A phenylalanine in a surface loop is the most distinctive residue of this site, which lies on a STAS domain-containing protein from Amycolatopsis. An acidic loop and several short helical stretches surround it. Nothing here was measured: all structures and effects on binding were computed.

Target sequence: MTEDQWLPLSGSVVETIIQLHVRKEPGATVVSVEGEVDLLTAPRLAAVLTEQADGPAGLLVADLSTVDFFGAAGLEALAQAQRRAVRAGVSFRLVAGPQVRRLLSLLQSEQPLHVYESLAEAIG

Starting binder, a 90-residue helical minibinder: SEFKRRIEKFLEKIKARLKEVGVENYEEAVELMDEAADEVIEAVEETGVEEELDAQDAGSLLEKALLAGAKDKEDIKEATQDLVDKIKAQ

Backbone model:
């Protein structure tokens, strides 16, 4: 239990749309994302990822394999997290299914993101 | 067209979420979103690529246009043309 201060934030509409689960493992922090990442919810994703981006494990993994929707605003959040991780010397990796990979191929024009097919591959 | 229907469905979803949150200037935001949707629909239909785009593609492309042109309608056209160019390159 590392983020007790988040309990008072309440169940906003955003919290009903996106669910973020942070797991801290030896060698990696994993943020699992469920639900939808859109214009309304991407700021929450960016906040959680950047908050985890300078952790002691040296590796941050965003697991997007079970998102229901991932839009262009989500790419902005990932880019922000990567910039923070680079400054902190932390590796940033993604687990992504076909929808996120297609979006990356269409819209990614800056620093490439490191994408894996499974969490085991991203950690391993 | 099916692409137009998917854009309209995504648009209504985002509008409903913005209304529920209670954003200030909701009517201005809706006006911008409608304009961006019209531009994206027109550009995609002119190229004839809509059959290659599923519902998630439609929502993501509209969102890209909105992010590029939020608050400044002049940017919508440029962002829309960029999207058309990327679709045609597929």

In the starting model, the binder's first helix lay against target Phe69 and the acidic pair Glu36 and Asp38. Its third helix ran from target Arg102 across to Leu39 and Ala72, and its C-terminal end met target Leu106 and Leu107. A script chose the substitutions, all in the binder, and each variant was compared with the baseline, meaning the best design up to that point.

## Variant 1: positions 10 and 17

Tryptophan went in place of Phe10 and phenylalanine in place of Arg17, both in helix 1. Phe10 had rested on target Phe69, while Arg17 had formed salt bridges with target Glu36 and Asp38 and touched Ile17 and Leu40.

This variant was predicted to bind less tightly than the baseline and was dropped. It could not be placed reliably on the target. Lost charge pairing or added bulk could have been responsible.

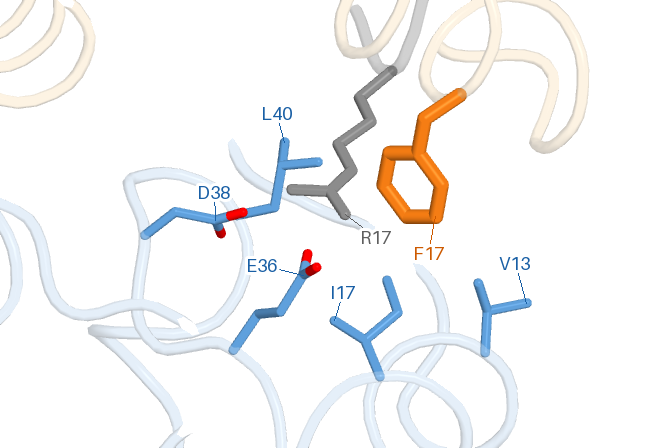
Phenylalanine in place of Arg17 near target Glu36, Asp38 and Leu40, with the old side chain gray, the new one orange and target residues blue. Dashes in these pictures mark polar contacts in a single prediction; the text follows the consensus of the predictions, so the two can differ.

## Variant 2: position 57

Phenylalanine went in place of Asp57, a helix 3 residue salt-bridged to target Arg102.

The predicted effect on affinity was detrimental, so Asp57 stayed. No dependable bound structure emerged, but this lone substitution suggested that the arginine was better served by a carboxylate than by a ring.

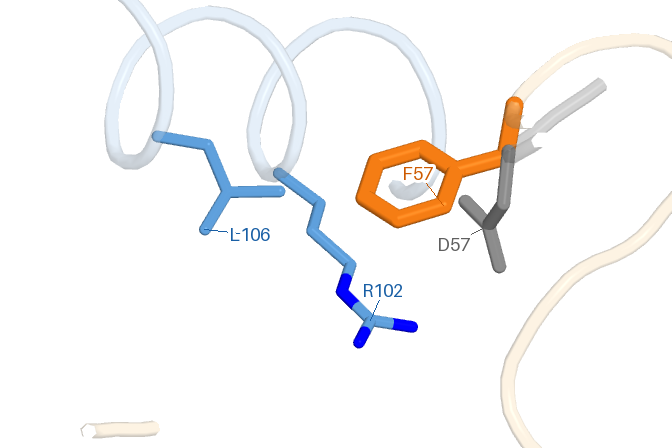
Phenylalanine in place of Asp57, beside target Arg102 and Leu106.

## Variant 3: positions 17 and 86

Isoleucine went in place of Arg17, the partner of the target's acidic pair, and methionine in place of Lys86, which grazed target Leu106 and Leu107 from helix 4.

Predicted binding trailed the baseline's, and neither was kept. The binding arrangement was uncertain. Isoleucine cannot pair with carboxylates, which plausibly hurt, although methionine may have contributed.

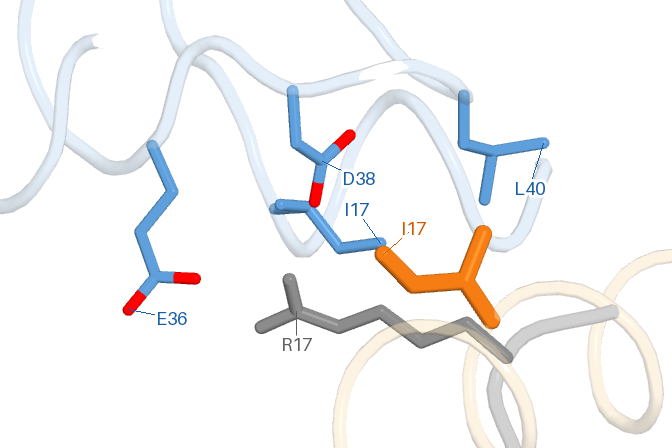
Isoleucine in place of Arg17, overlaid on the baseline pose near target Ile17, Glu36, Asp38 and Leu40.

## Variant 4: positions 20 and 63

Alanine went in place of Glu20, which touched target Val13, and aspartate in place of Glu63. From helix 3, Glu63 had contacted target Asp38, Leu39 and Gly71 and hydrogen-bonded to the backbone of Leu39, Ala72 and Ala73.

The variant was predicted to bind more tightly and became the baseline. Ala20 still touched target Val13. Asp63 kept all three backbone bonds and reached target Phe69, though binder Gln56 lost its bond to the backbone of target Asp68. Removing a charge beside valine may have helped, as may a shorter carboxylate at the backbone NH groups.

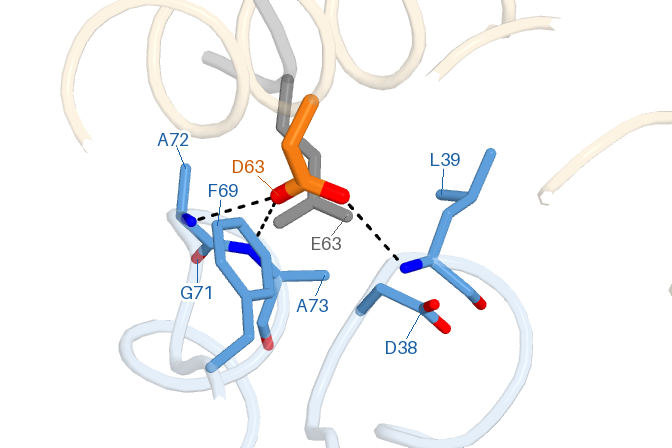
Aspartate in place of Glu63, among target Asp38, Leu39, Phe69, Gly71, Ala72 and Ala73.

## Variant 5: positions 63 and 66

Serine went in place of the backbone-bonding Asp63, and tyrosine in place of Leu66, which lay against target Leu39.

The expected effect on affinity was strongly detrimental, and the pair was discarded. The model offered no trustworthy complex. Serine could hardly replace a carboxylate's several hydrogen bonds, and tyrosine may have crowded the target leucine.

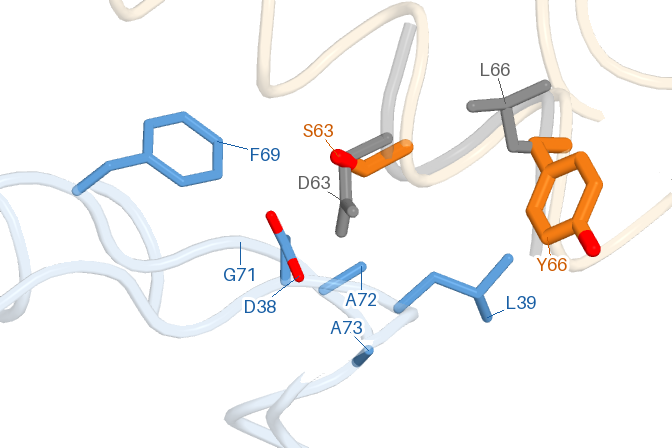
Serine in place of Asp63 and tyrosine in place of Leu66, overlaid on the baseline pose near target Leu39, Ala72 and Ala73.

## Variant 6: positions 13 and 59

Isoleucine went in place of Lys13, which was salt-bridged to target Glu36, and alanine in place of Gly59, which just brushed target Phe69.

Modelled binding fell far behind the baseline's, so both original residues stayed. With no reliable placement to inspect, I could only suspect the lost salt bridge or a methyl group pressing into the target's ring.

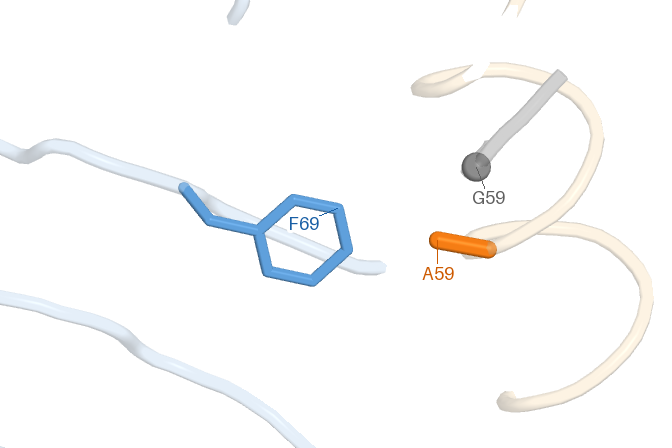
Alanine in place of Gly59, next to target Phe69.

## Variant 7: position 14

Arginine went in place of Ile14, a helix 1 residue in contact with target Leu40.

This variant was predicted to bind far more tightly and took over as the baseline. Arg14 formed salt bridges with target Glu36 and Asp38, the likely source of the gain. The interface also shifted: binder Leu18 met target Trp6, and binder Val21 made backbone-to-backbone hydrogen bonds with target Leu9 and Ser10. Meanwhile binder Asp63 lost touch with target Asp38 and the Leu39 backbone, and binder Lys64 with target Leu107.

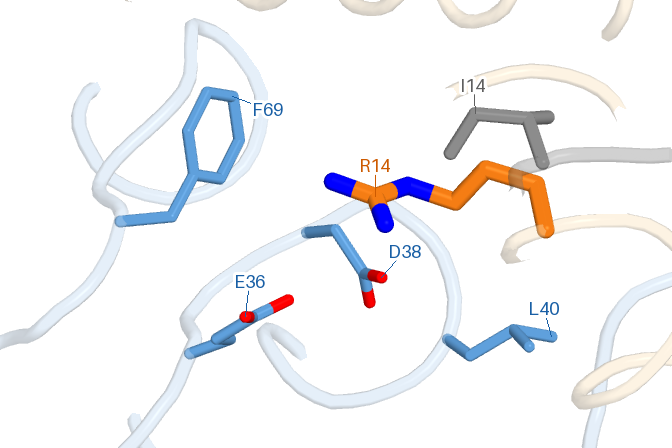
Arginine in place of Ile14, with target Glu36, Asp38, Leu40 and Phe69.

## Variant 8: position 60

Alanine went in place of Ser60, which made only glancing contact with target Phe69 and Leu103 from helix 3.

No real effect on affinity was expected, and the baseline stood. Alanine made the same faint contacts, so the hydroxyl had apparently contributed little.

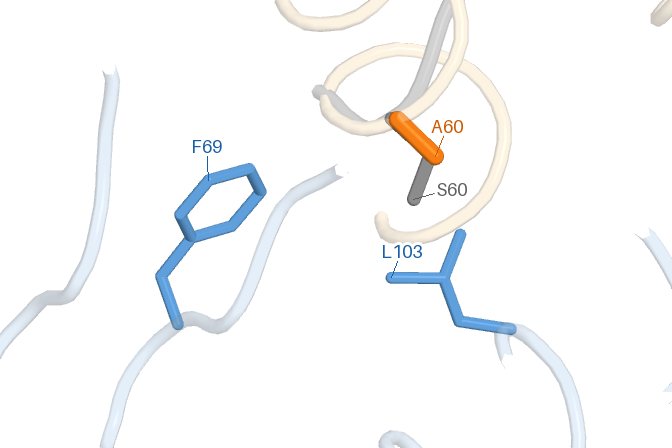
Alanine in place of Ser60, near target Phe69 and Leu103.

## Variant 9: positions 17 and 87

Asparagine went in place of Arg17, which still bridged target Glu36 and Asp38 and touched Ile17. Tyrosine went in place of Ile87, a helix 4 neighbor of target Leu106.

Predicted binding surpassed the baseline's, and both were carried forward. Asn17 stayed against target Ile17 and hydrogen-bonded to Glu36, while Tyr87 covered target Arg102 as well as Leu106. Binder Val21 gained target Val14, and binder Asp63 moved back near the like-charged target Asp38. With Arg14 serving the acidic pair, a second arginine may have become dispensable, though the tyrosine could equally have driven the gain.

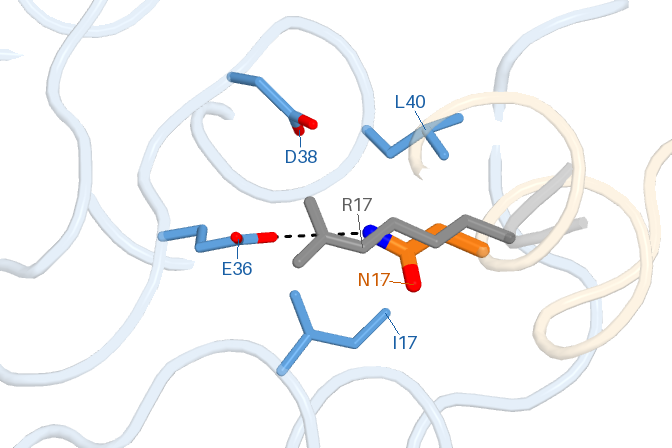
Asparagine in place of Arg17, with target Ile17, Glu36, Asp38 and Leu40.

## Variant 10: positions 21, 32, 57 and 90

Tyrosine went in place of each of Val21, Leu32 and Asp57, and tryptophan in place of Gln90. Val21 had nestled among target Pro8, Val13, Val14 and Leu40, and Leu32 in helix 2 had touched target Met1 and Trp6. Asp57 had paired with target Arg102, while Gln90 had hydrogen-bonded to target Arg102 and Ser105 and touched Leu106.

The variant was predicted to bind far less tightly and was set aside. It had no credible docked structure. Crowding and lost polar contacts were both plausible, and no single ring could be blamed.

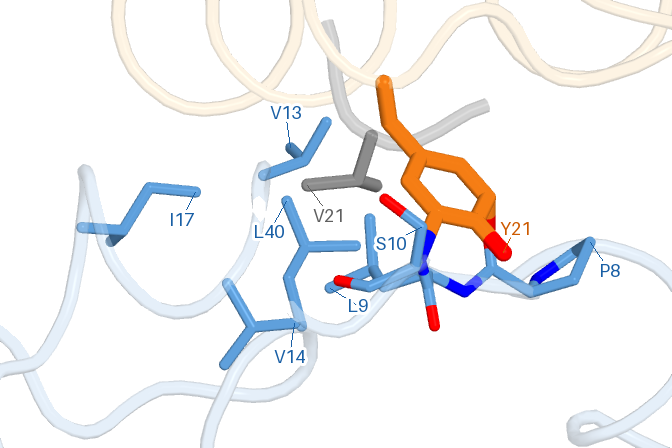
Tyrosine in place of Val21, among target Pro8, Leu9, Ser10, Val13, Val14 and Leu40.

## Variant 11: positions 49, 60, 63 and 64

Isoleucine went in place of both Val49 and Ser60, glutamate in place of Asp63, and tyrosine in place of Lys64. Val49, in a loop, had no lasting target contact, and Ser60 had skimmed target Phe69, Phe70 and Leu103. Asp63 had bonded to the backbone of target Leu39, Ala72 and Ala73, and Lys64 had touched target Ala72.

The computed effect on affinity was beneficial, and all four entered the baseline. Ile60 settled against target Leu103 and Tyr64 spanned target Ala72 and Leu107, while Ile49 still made no steady contact. Of the backbone bonds, Glu63 kept only the one to target Leu39, and binder Tyr87 and Gln90 lost their contacts with target Arg102. Better coverage of the leucines probably outweighed these losses.

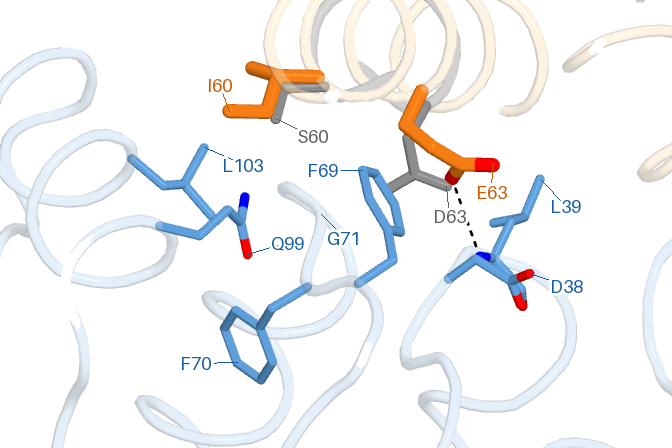
Glutamate in place of Asp63 and isoleucine in place of Ser60, with target Asp38, Leu39, Phe69 and Leu103.

## Variant 12: positions 21 and 23

Phenylalanine went in place of Val21, in its hydrophobic niche at the end of helix 1. Tryptophan went in place of Val23, a loop residue against target Trp6.

Predicted binding trailed the baseline's, and both valines stayed. Phe21 retained target Val14 and Leu40 but lost Pro8, Val13 and both backbone bonds, while Trp23 scarcely reached target Trp6. Binder Leu18 also lost target Trp6, and binder Gly22 its backbone bond to target Leu9, although binder Glu63 gained contact with target Leu39. The rings seemed to pry the two backbones apart.

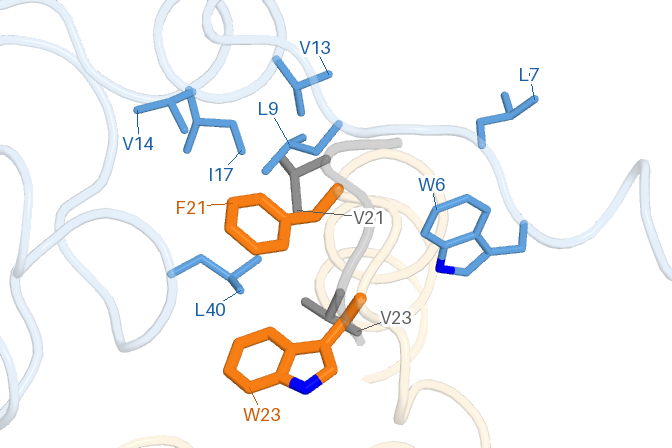
Phenylalanine in place of Val21 and tryptophan in place of Val23, near target Trp6, Leu9, Val14 and Leu40.

## Variant 13: positions 23 and 63

Lysine went in place of Val23, beside target Trp6. Methionine went in place of Glu63, which touched target Asp38 and Phe69 and bonded to the Leu39 backbone.

This variant was predicted to bind much less tightly and was not kept. Its position on the target was unresolved. Methionine removed a like charge near target Asp38 but also a good hydrogen-bond acceptor, and lysine may have suited the tryptophan's surroundings poorly.

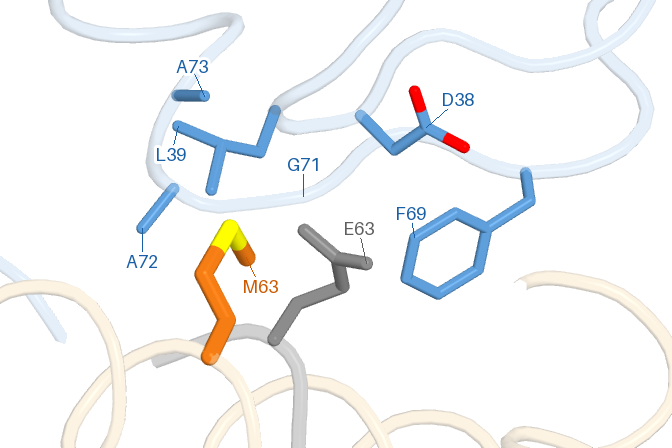
Methionine in place of Glu63, overlaid on the baseline pose near target Asp38, Leu39 and Phe69.

## Variant 14: positions 14, 54, 60 and 67

Aspartate went in place of Arg14, arginine in place of Asp54, leucine in place of Ile60, and lysine in place of Leu67. Arg14 and the loop residue Asp54 had been salt-bridged to target Asp38 and Arg102, respectively. Ile60 had touched target Leu103, and Leu67 target Ala72, Ala73 and Glu76.

The predicted effect on affinity was severely detrimental, leaving the baseline unchanged. No convincing complex was found. Turning two salt bridges into like-charge pairs was the most obvious suspect, though neither reversal was tested alone.

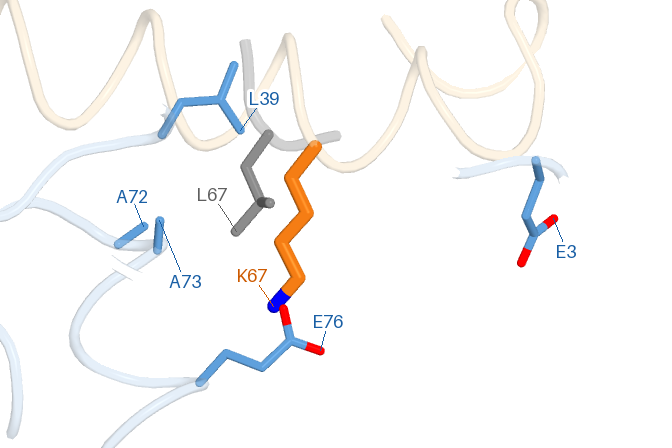
Lysine in place of Leu67, near target Ala72, Ala73 and Glu76.

## Variant 15: positions 17 and 20

Valine went in place of both Asn17, which touched target Ile17, and Ala20, which lightly brushed target Ser10 and Val13.

Modelled binding fell short of the baseline's, and the pair was dropped. Val17 met target Leu40 instead, and Val20 only grazed target Val13. Binder Val21 lost target Val14 and its backbone bonds to Leu9 and Ser10, suggesting that the branched side chains had nudged the helix end out of position.

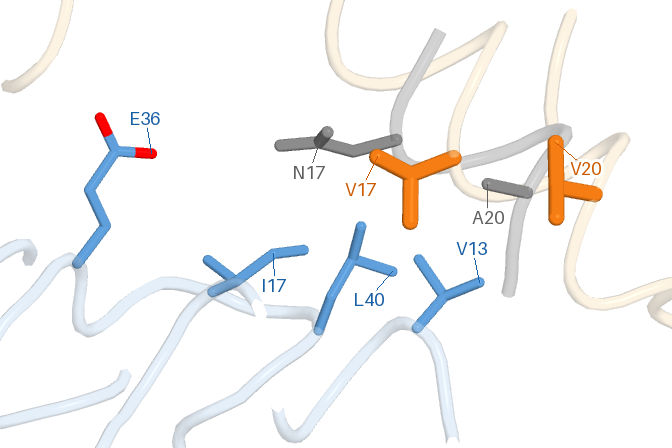
Valine in place of Asn17 and Ala20, with target Val13, Ile17, Glu36 and Leu40.

## Variant 16: positions 22, 63, 64 and 86

Arginine went in place of both Gly22 and Lys86, asparagine in place of Glu63, and tryptophan in place of Tyr64. Gly22 and Glu63 had bonded to the backbone of target Leu9 and Leu39, respectively. Tyr64 had covered target Ala72 and Leu107, and Lys86 had touched target Leu106.

The variant was predicted to bind far less tightly and was discarded. Arg22 touched target Leu9 without the backbone bond, Asn63 bonded to the backbone of target Ala72 and Ala73 instead of Leu39, Trp64 kept the tyrosine's partners, and Arg86 bonded to the backbone of target Leu106. Binder Val21 lost target Ser10 and Val14, and binder Ile60 lost target Leu103. A disturbed glycine turn and the missing carboxylate were both possible causes.

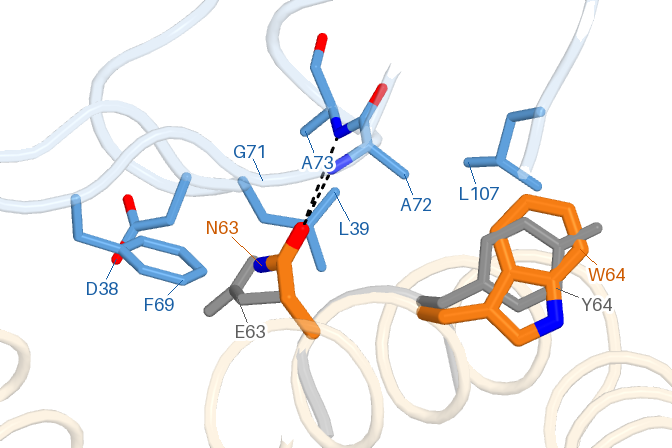
Asparagine in place of Glu63 and tryptophan in place of Tyr64, near target Leu39, Phe69, Ala72, Ala73 and Leu107.

## Variant 17: position 86

Leucine went in place of Lys86, which lay against target Leu106.

Predicted binding resembled the baseline's, so lysine stayed. Leucine touched the same residue, and presumably offered little beyond what lysine's aliphatic stem already supplied.

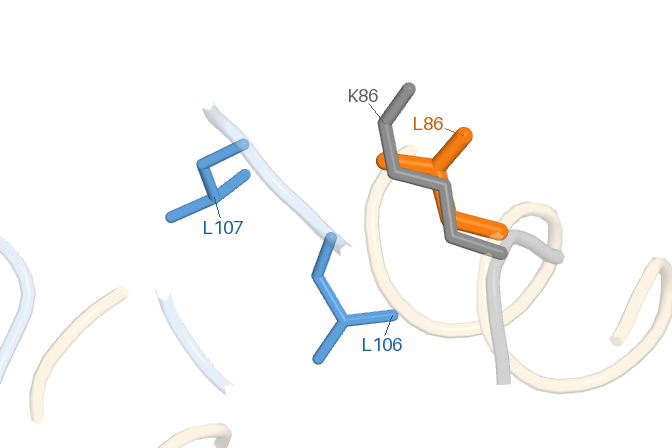
Leucine in place of Lys86, beside target Leu106 and Leu107.

## What the predictions favored

The best design was variant 11, which had a confidently modelled interface and was predicted to bind far more tightly than the start. It carried Arg14, Asn17, Ala20, Ile49, Ile60, Tyr64 and Tyr87, with position 63 back at glutamate.

Final binder: SEFKRRIEKFLEKRKANLKAVGVENYEEAVELMDEAADEVIEAVEETGIEEELDAQDAGILLEYALLAGAKDKEDIKEATQDLVDKYKAQ

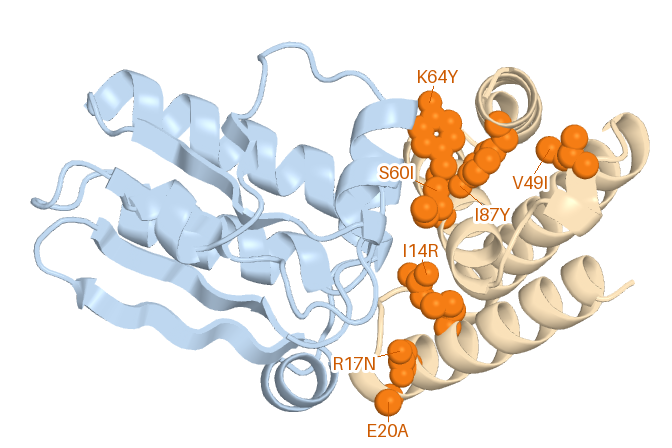
The final complex, with the target pale blue, the binder pale orange and side chains that differ from the start as orange spheres.

The predictions favored complementary charges at two places on the target. Its Glu36 and Asp38 were met by binder Lys13 and Arg14, the latter being the only gain traced to a single substitution. Its Arg102 was met by binder Asp54 and Asp57. Binder position 63 fared best with a carboxylate bonding to the target backbone, even close to Asp38, although every alternative came with other changes.

Hydrophobic side chains carried much of the rest. Binder Phe10 met target Phe69, Ile60 met Leu103, Tyr64 met Leu107, Leu67 met Ala72 and Ala73, and Tyr87 met Leu106. Target Trp6 was enclosed by binder Leu18, Val23, Ala29, Leu32, Met33, Leu66 and Ala70. Nearby, the models favored compact residues at binder positions 20 to 23, where Val21 and Gly22 bonded backbone to backbone with the target's Leu9 and Ser10 loop.

The things to avoid, on these predictions, were bulk in that turn, hydrophobic residues at binder position 17, an uncharged residue at 63, and removing or reversing the charges at 13, 14, 54 and 57.